Designing an antibody Fv against antibiotic biosynthesis monooxygenase

Target, antibiotic biosynthesis monooxygenase from Actinomycetes: MAYVVLATWIAKPGEADAIRKILETVTPGNRAEEKVLAFQAHVSKDDPNTFVLYEKYADASGYADHRGTEAFKTHVLGDAIPRLADRTVREFETIE

Starting Fv, numbered sequentially along each chain: VH: EVQLVQSGAEVKKPGESLKISCKGSGYTSTKYYIAWVRQMPGKGLEWMGMIDMDLEDIRYSPSFQGQVTISADKSITTAYLQWSSLKASDTAMYYCARRPASSPEGLQYWGQGTLVTVSS VL: DIVMTQTPLSSPVTLGQPASISCRSSQSLELSGGENRLSWLQQRPGQPPRLLIYKASNRFSGVPDRFSGSGAGTDFTLKISRVEAEDVGVYYCMQYILPPYTFGGGTKVEIK

The two are predicted to dock like this:
């Protein structure tokens, strides 16, 4: 069983390009984390301010480890989060 | 069931510090926001700010930025609202309310309120 | 900040009759997918607020079906089809599309 996080980020007006660039910057490092099995950011085809992040981890400790990285602290907490109007997080287990 | 239990009423003098608490319980994810809302006597509601209980990221209303401190201890599922130096104009009812991180459904659950009275 | 304007300020209603409360916002509360980030809260005398309606028209769990919300964009309405004694209190709209979240000034519903 893998642990999946679906995060939805809605950028503040005018911040979508910055959010996109942050997601491009962090994705290679996120994918290199030991317990990250998949990481893919998406932008809505209908709304350029809406992003969906698909994050798959070996287990829940992988998500905890991810949130403790310097990259997360710098780029997500320090840069992306202040640019968001809204953020939601949903958690899943894989069916297998 | 989800419950938010706030600390008891406070009577303080101008210049004193204060920290009030909001403790959550029930079958909930650790992924939610706690908002603080002020209601001055006979007045409406004012959103003061919110904290993400998982990330501990804090957002303040500009009207309250630098006036209060919002914090949390997620190990005991508790959020705090704190003043370093109270003013008489801080006399109000203070509510905490929670919003789940998984659903943008507004402020679903509310604490019972903490009455703070600041007078000489 | 998004300004929320409620009318009327007071709504005295005969028991069993309908009540209608209006809320207008200074900016659209509609996401590009059509979802409106508007909620309605009820505050009974001496009690904390409680959620009635979210996303402009969705009743929260446990809210009687005599409460309904409608509207989109900048204009929203809360209706109570038949006012009961327990419906006395102050009703607030709140936007949650963009921090800081803001409330309308409130509408007092009372039995005349």
């Amino acid at each position: 069983m893998a642990y999946v996080v679906l995060a939805t980020w809605i950028a503040k007006p005018g911040e979508a390009d910055a959010i996109r660039k942050i997601l491009e910057t962090v994705t290679p490092g996120n994918r290199a984390e030991e317990k990250v099995l998949a990481f893919q950011a998406h932008v809505s085809k209908d709304d350029p301010n809406t992003f969906v992040l698909y994050e798959k981890y070996a287990d829940a400790s992988g998500y905890a480890d991810h949130r403790g990285t310097e990259a997360f602290k710098t780029h997500v907490l320090g840069d992306a989060i202040p640019r968001l109007a809204d953020r939601t997080v949903r958690e899943f287990e894989t069916i297998e | 069931e989800v419950q938010l239990v706030q600390s008891g009423a406070e009577v303080k003098k101008p210049g004193e510090s204060l920290k009030i608490s909001c403790k959550g319980s029930g079958y909930t994810s650790t992924k939610y926001y706690i908002a603080w809302v002020r209601q001055m006597p006979g007045k409406g509601l004012e959103w003061m700010g919110m904290i993400d209980m998982d990330l501990e990221d804090i957002r303040y209303s500009p009207s309250f930025q630098g006036q209060v401190t919002i914090s949390a201890d997620k190990s005991i599922t508790t959020a705090y609202l704190q003043w370093s130096s109270l003013k008489a104009s801080d006399t109000a009812m203070y509510y905490c309310a929670r919003r789940p991180a998984s659903s943008p459904e507004g402020l679903q659950y509310w604490g019972q309120g903490t009455l703070v009275t600041v007078s000489s | 900040d998004i300004v929320m304007t409620q009318t009327p300020l007071s709504s005295p209603v005969t028991l069993g009759q309908p009540a209608s409360i209006s809320c207008r916002s200074s900016q659209s509360l509609e996401l590009s997918g059509g979802e409106n980030r508007l909620s309605w809260l009820q505050q009974r005398p001496g009690q904390p607020p409680r959620l009635l309606i979210y996303k402009a028209s969705n009743r929260f769990s446990g809210v009687p079906d005599r409460f309904s919300g409608s509207g989109a964009g900048t204009d929203f309405t809360l209706k109570i089809s038949r006012v009961e004694a327990e419906d006395v209190g102050v009703y607030y709209c709140m936007q949650y599309i963009l921090p800081p979240y803001t409330f309308g000034g409130g509408t007092k519903v009372e039995i005349k």

All structures and binding outcomes here were computed, and none was measured.

1. The first design was heavy-chain D57F + light-chain S32A. In CDR-H2, D57 had grazed target I81, while S32 in CDR-L1 had hydrogen-bonded to target D47. Together the changes greatly increased predicted affinity. F57 lay against target I81 and P82, and A32 kept contact with D47 without the hydrogen bond. A phenyl ring probably suited that nonpolar helical patch better than a carboxylate, although neither change was tested alone. This design became the template, the base for further changes.

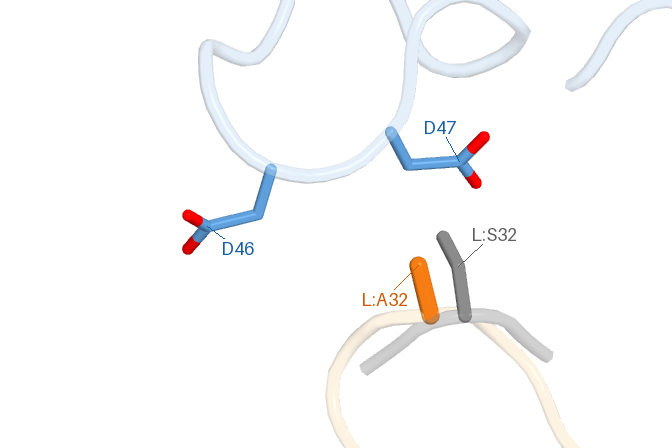
Light-chain S32A beside target D46 and D47, with the old side chain gray, the new one orange and the target residues blue. Each close-up shows one of several predicted models, with close polar atoms joined by dashes; the text counts only contacts that most of the models share.

2. Heavy-chain F57L + light-chain R37E replaced the ring on target I81 and P82 and a CDR-L1 arginine salt-bridged to target D86. With these applied, binding was predicted to fall steeply. No reliable bound arrangement emerged. Putting a negative charge beside D86 was a plausible cause, perhaps compounded by losing the ring.

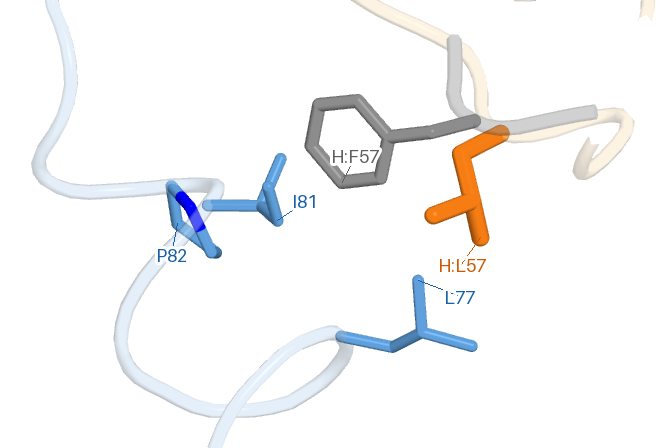
Heavy-chain F57L, laid onto the template's pose, near target L77, I81 and P82.

3. In heavy-chain R59L + A101I, the original R59 had hydrogen-bonded to the backbone of target I81 and L84, despite the like charge of target K12 nearby. A101, in CDR-H3, had paired backbone to backbone with target V89. Introduced into the template, the changes produced a loss in predicted binding. I101 kept the pairing and added packing on target T88 and V89, but L59 made no lasting contact, and heavy-chain F57 lost target P82. The missing arginine hydrogen bonds probably outweighed the new packing.

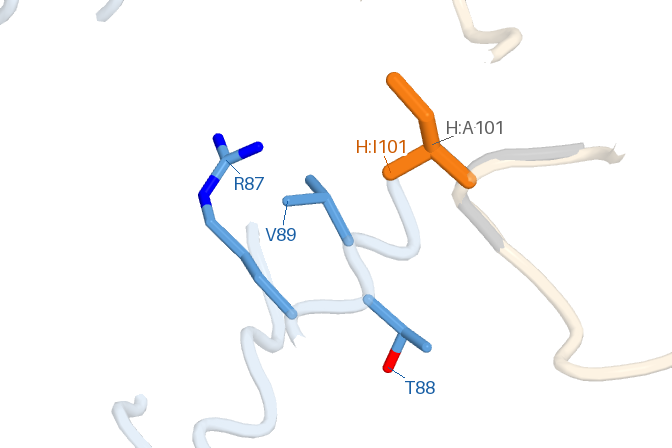
Heavy-chain A101I beside target R87, T88 and V89.

4. Heavy-chain F57S + R59Y altered both the ring on target I81 and P82 and the arginine bonded to the neighbouring target backbone. Once they were introduced, the Fv became a much weaker binder in the prediction. It could not be placed with confidence. Serine was presumably too small and polar for the patch, and tyrosine a poor substitute for arginine's several hydrogen-bond donors.

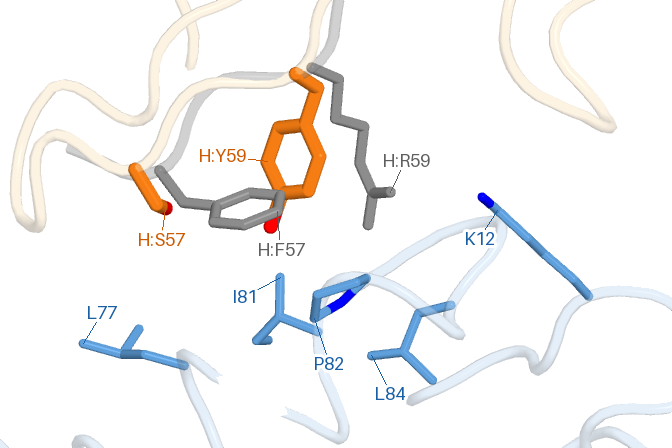
Heavy-chain F57S + R59Y, laid onto the template's pose, near target K12, I81, P82 and L84.

5. Next came heavy-chain L55W + P104Y. L55 had nestled among target R67, F72, L77 and R87, while P104 had brushed target D86 and T88. Computed binding strength was far lower than for the template. The complex was too uncertain to assign contacts, but tryptophan may have overfilled the leucine's site, and tyrosine may have disturbed CDR-H3.

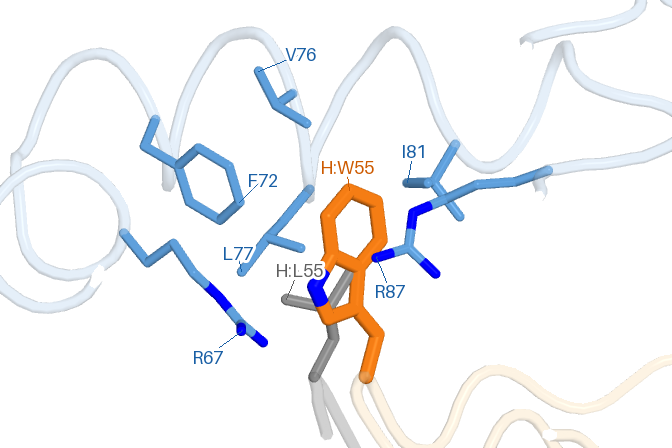
Heavy-chain L55W among target R67, F72, L77 and R87.

6. Heavy-chain F57D + E105W restored the starting aspartate opposite target I81 and P82 and replaced a CDR-H3 glutamate that had no stable partner. The changes greatly decreased predicted affinity. D57 reached I81 but not P82, and W105 found no steady contact. This supported a role for the ring in the first design's gain, though an indirect cost of tryptophan remained possible.

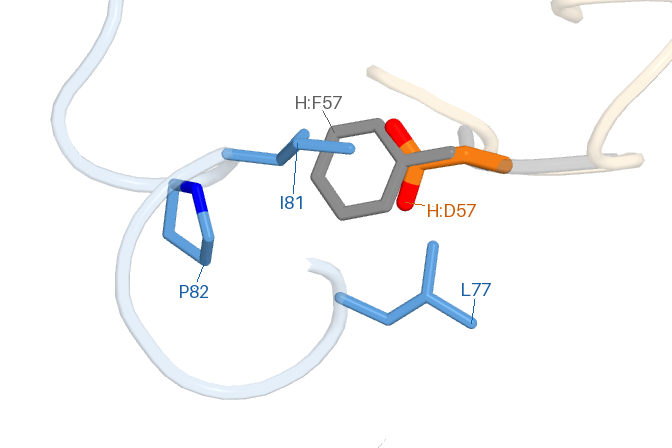
Heavy-chain F57D near target L77, I81 and P82.

7. Heavy-chain Y33L + F57L replaced the CDR-H1 tyrosine hydrogen-bonded to the backbone of target R87 and the ring on target I81 and P82. With both applied, binding was expected to drop sharply. L33 had no persistent contact, L57 retained only I81, and heavy-chain L55 lost its packing on R87. Leucine apparently supplied neither tyrosine's hydrogen bond nor phenylalanine's broad surface.

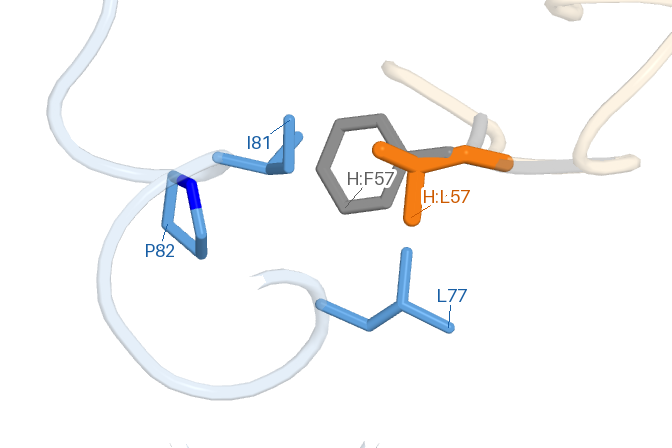
Heavy-chain F57L near target L77, I81 and P82.

8. Heavy-chain F57Y + A101Q varied the ring over target I81 and P82 and the alanine paired with target V89. In the template, they produced essentially no net change in predicted binding. Y57 covered both helical residues, and Q101 preserved the backbone hydrogen bond. Either aromatic ring seemed adequate here, and the backbone pairing did not require alanine. The template was retained.

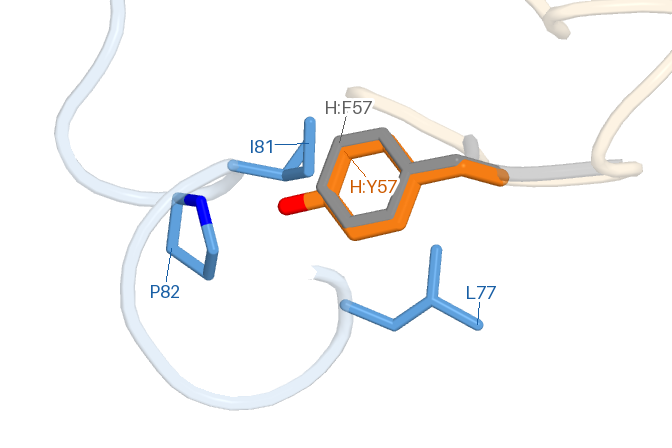
Heavy-chain F57Y beside target L77, I81 and P82.

9. Heavy-chain F57Y + light-chain P99M combined the same ring change with replacement of a CDR-L3 proline resting on target A85. The modelled Fv became a far weaker binder, with no dependable pose. Because Y57 had been tolerated in design 8, suspicion fell on methionine, which lacks the ring that probably held this loop in shape.

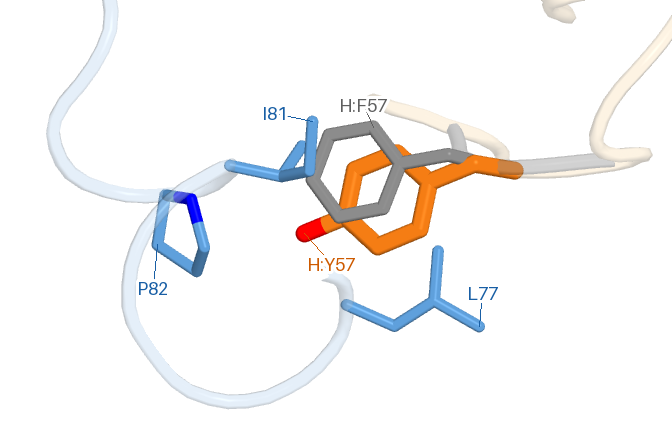
Heavy-chain F57Y with target L77, I81 and P82.

10. In heavy-chain D52Q + S102I, the original D52 had formed a salt bridge with target R87, and the backbone of S102 had hydrogen-bonded to target R90. Predicted binding strength lay far below the template's. The new contacts could not be established. Neutralising the partner of R87 was a likely cost, though the branched isoleucine may also have contributed.

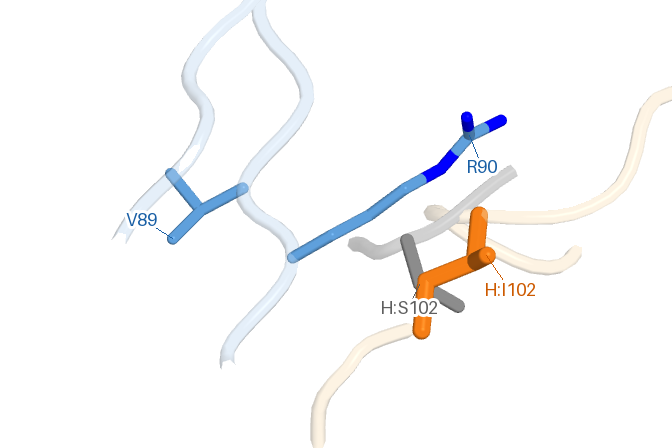
Heavy-chain S102I beside target V89 and R90.

11. Heavy-chain A101I + Q108P changed the alanine paired with target V89 and a CDR-H3 glutamine with no regular target contact. The pair increased predicted affinity. I101 kept the backbone bond and also packed against V89, while P108 stayed out of contact. Isoleucine suits strand-like geometry and nonpolar neighbours, and proline may have stiffened the loop, so either could have helped. The result also pointed to R59L as the liability in design 3. This design became the template.

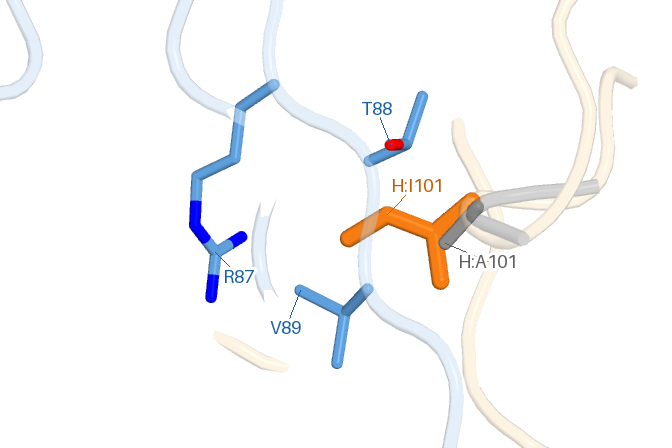
Heavy-chain A101I with target R87, T88 and V89.

12. Heavy-chain Y32S + P104S replaced a CDR-H1 tyrosine lacking any steady contact and the proline skimming target D86 and T88. With these applied, binding was predicted to rise. S32 remained unengaged and S104 touched the same residues lightly, so their contacts did not explain the gain. Heavy-chain K31 lost its packing on target E91 but no longer sat near target R67, possibly easing repulsion. Both changes entered the template.

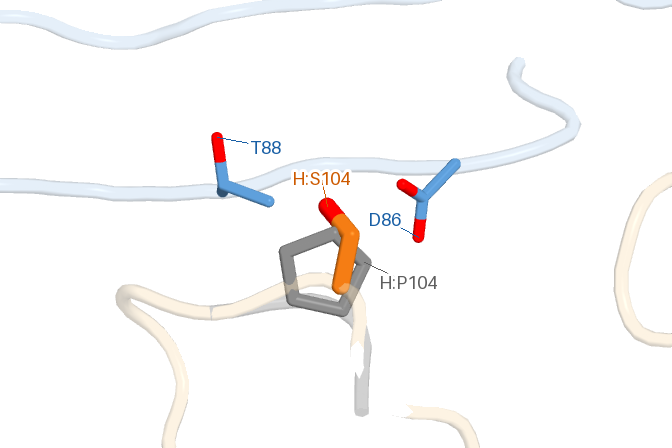
Heavy-chain P104S near target D86 and T88.

13. Heavy-chain F57Y + light-chain P99M was tried on this newer template, where F57 still covered target I81 and P82 and P99 still met target A85. The changes produced a loss in computed binding. Y57 packed only on I81, and M99 scarcely reached A85. This again suggested a need for the proline, although tyrosine may have shared the cost.

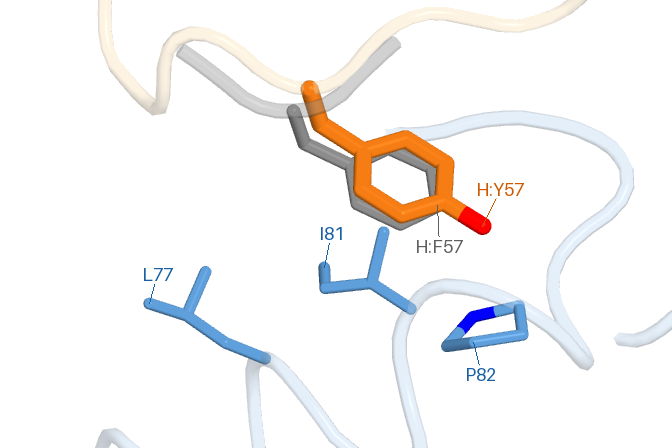
Heavy-chain F57Y near target L77, I81 and P82.

14. Heavy-chain S102L + light-chain Y101P changed lightly engaged residues: S102 had brushed target T88, V89 and R90, and Y101, in CDR-L3, target D86. The Fv became a weaker binder in the prediction. The L102 backbone bonded to R90 and heavy-chain D54 gained a salt bridge with target R87, but P101 made no stable contact and heavy-chain R59 lost its bond to target I81. Either change may have shifted the loops enough to offset the added contacts.

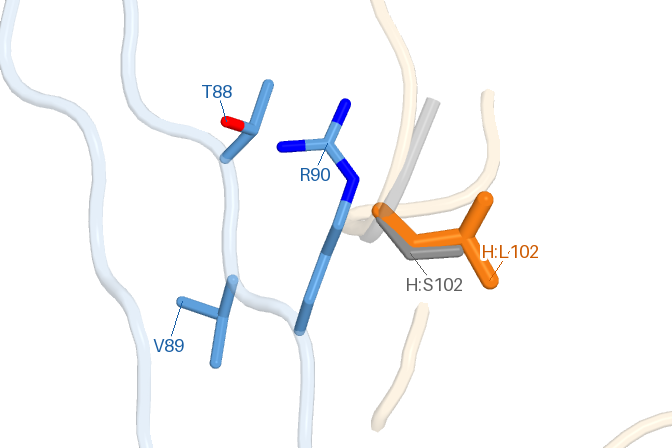
Heavy-chain S102L beside target T88, V89 and R90.

15. Heavy-chain Y33D + light-chain L98E replaced the tyrosine bonded to the backbone of target R87 and a CDR-L3 leucine lying against target K12. Modelled binding strength was far lower than for the template. D33 had no steady partner, and E98 only grazed target P13 and A85. Heavy-chain K31 regained its packing on target E91 and its proximity to target R67, to which heavy-chain D54 added a backbone hydrogen bond. The new acids probably paid for shedding water without gaining salt bridges.

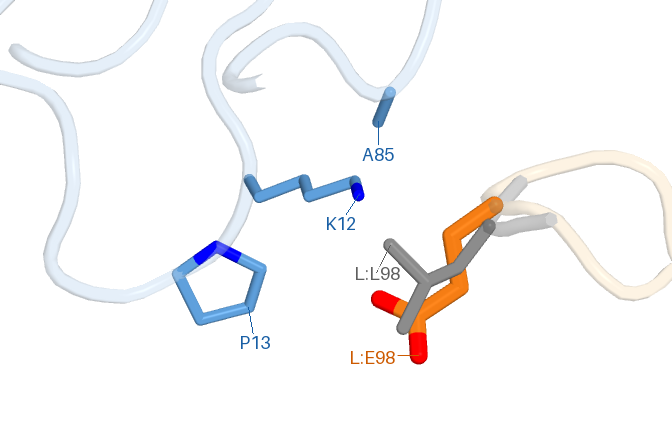
Light-chain L98E near target K12, P13 and A85.

Design 12 was the best overall, with a confidently modelled interface and far stronger predicted binding than the start. It carried heavy-chain Y32S + D57F + A101I + P104S + Q108P and light-chain S32A.

Final sequence: VH: EVQLVQSGAEVKKPGESLKISCKGSGYTSTKSYIAWVRQMPGKGLEWMGMIDMDLEFIRYSPSFQGQVTISADKSITTAYLQWSSLKASDTAMYYCARRPISSSEGLPYWGQGTLVTVSS VL: DIVMTQTPLSSPVTLGQPASISCRSSQSLELAGGENRLSWLQQRPGQPPRLLIYKASNRFSGVPDRFSGSGAGTDFTLKISRVEAEDVGVYYCMQYILPPYTFGGGTKVEIK

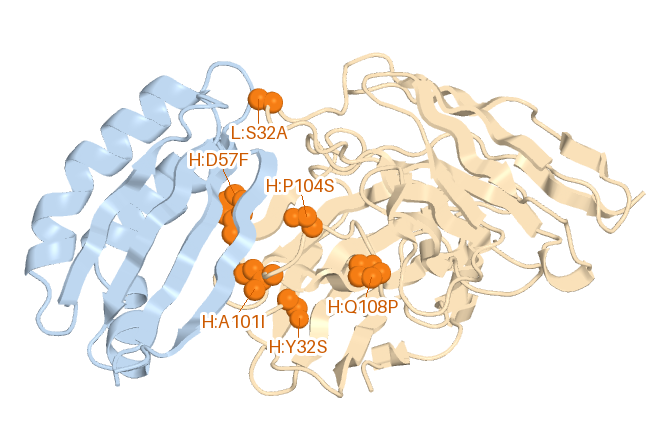
The final complex, with the target pale blue, the binder pale orange and side chains differing from the start as orange spheres.

The predictions, all drawn from paired changes, favored an aromatic ring at heavy-chain 57 over target I81 and P82, leucine at heavy-chain 55 against target F72 and L77, and isoleucine at heavy-chain 101 along target V89. They favored keeping heavy-chain Y33 and R59 for hydrogen bonds to the target backbone, and light-chain L98 and P99 for packing on target K12 and A85. Complementary charges completed the interface: heavy-chain K31, D52 and D54 met target E91, R87 and R67 respectively, while heavy-chain R99 and light-chain R37 shared target D86. The predictions disfavored designs that neutralised or reversed a salt-bridging charge, removed those backbone hydrogen bonds, enlarged heavy-chain 55, shrank heavy-chain 57 or replaced the contacting residues of CDR-L3.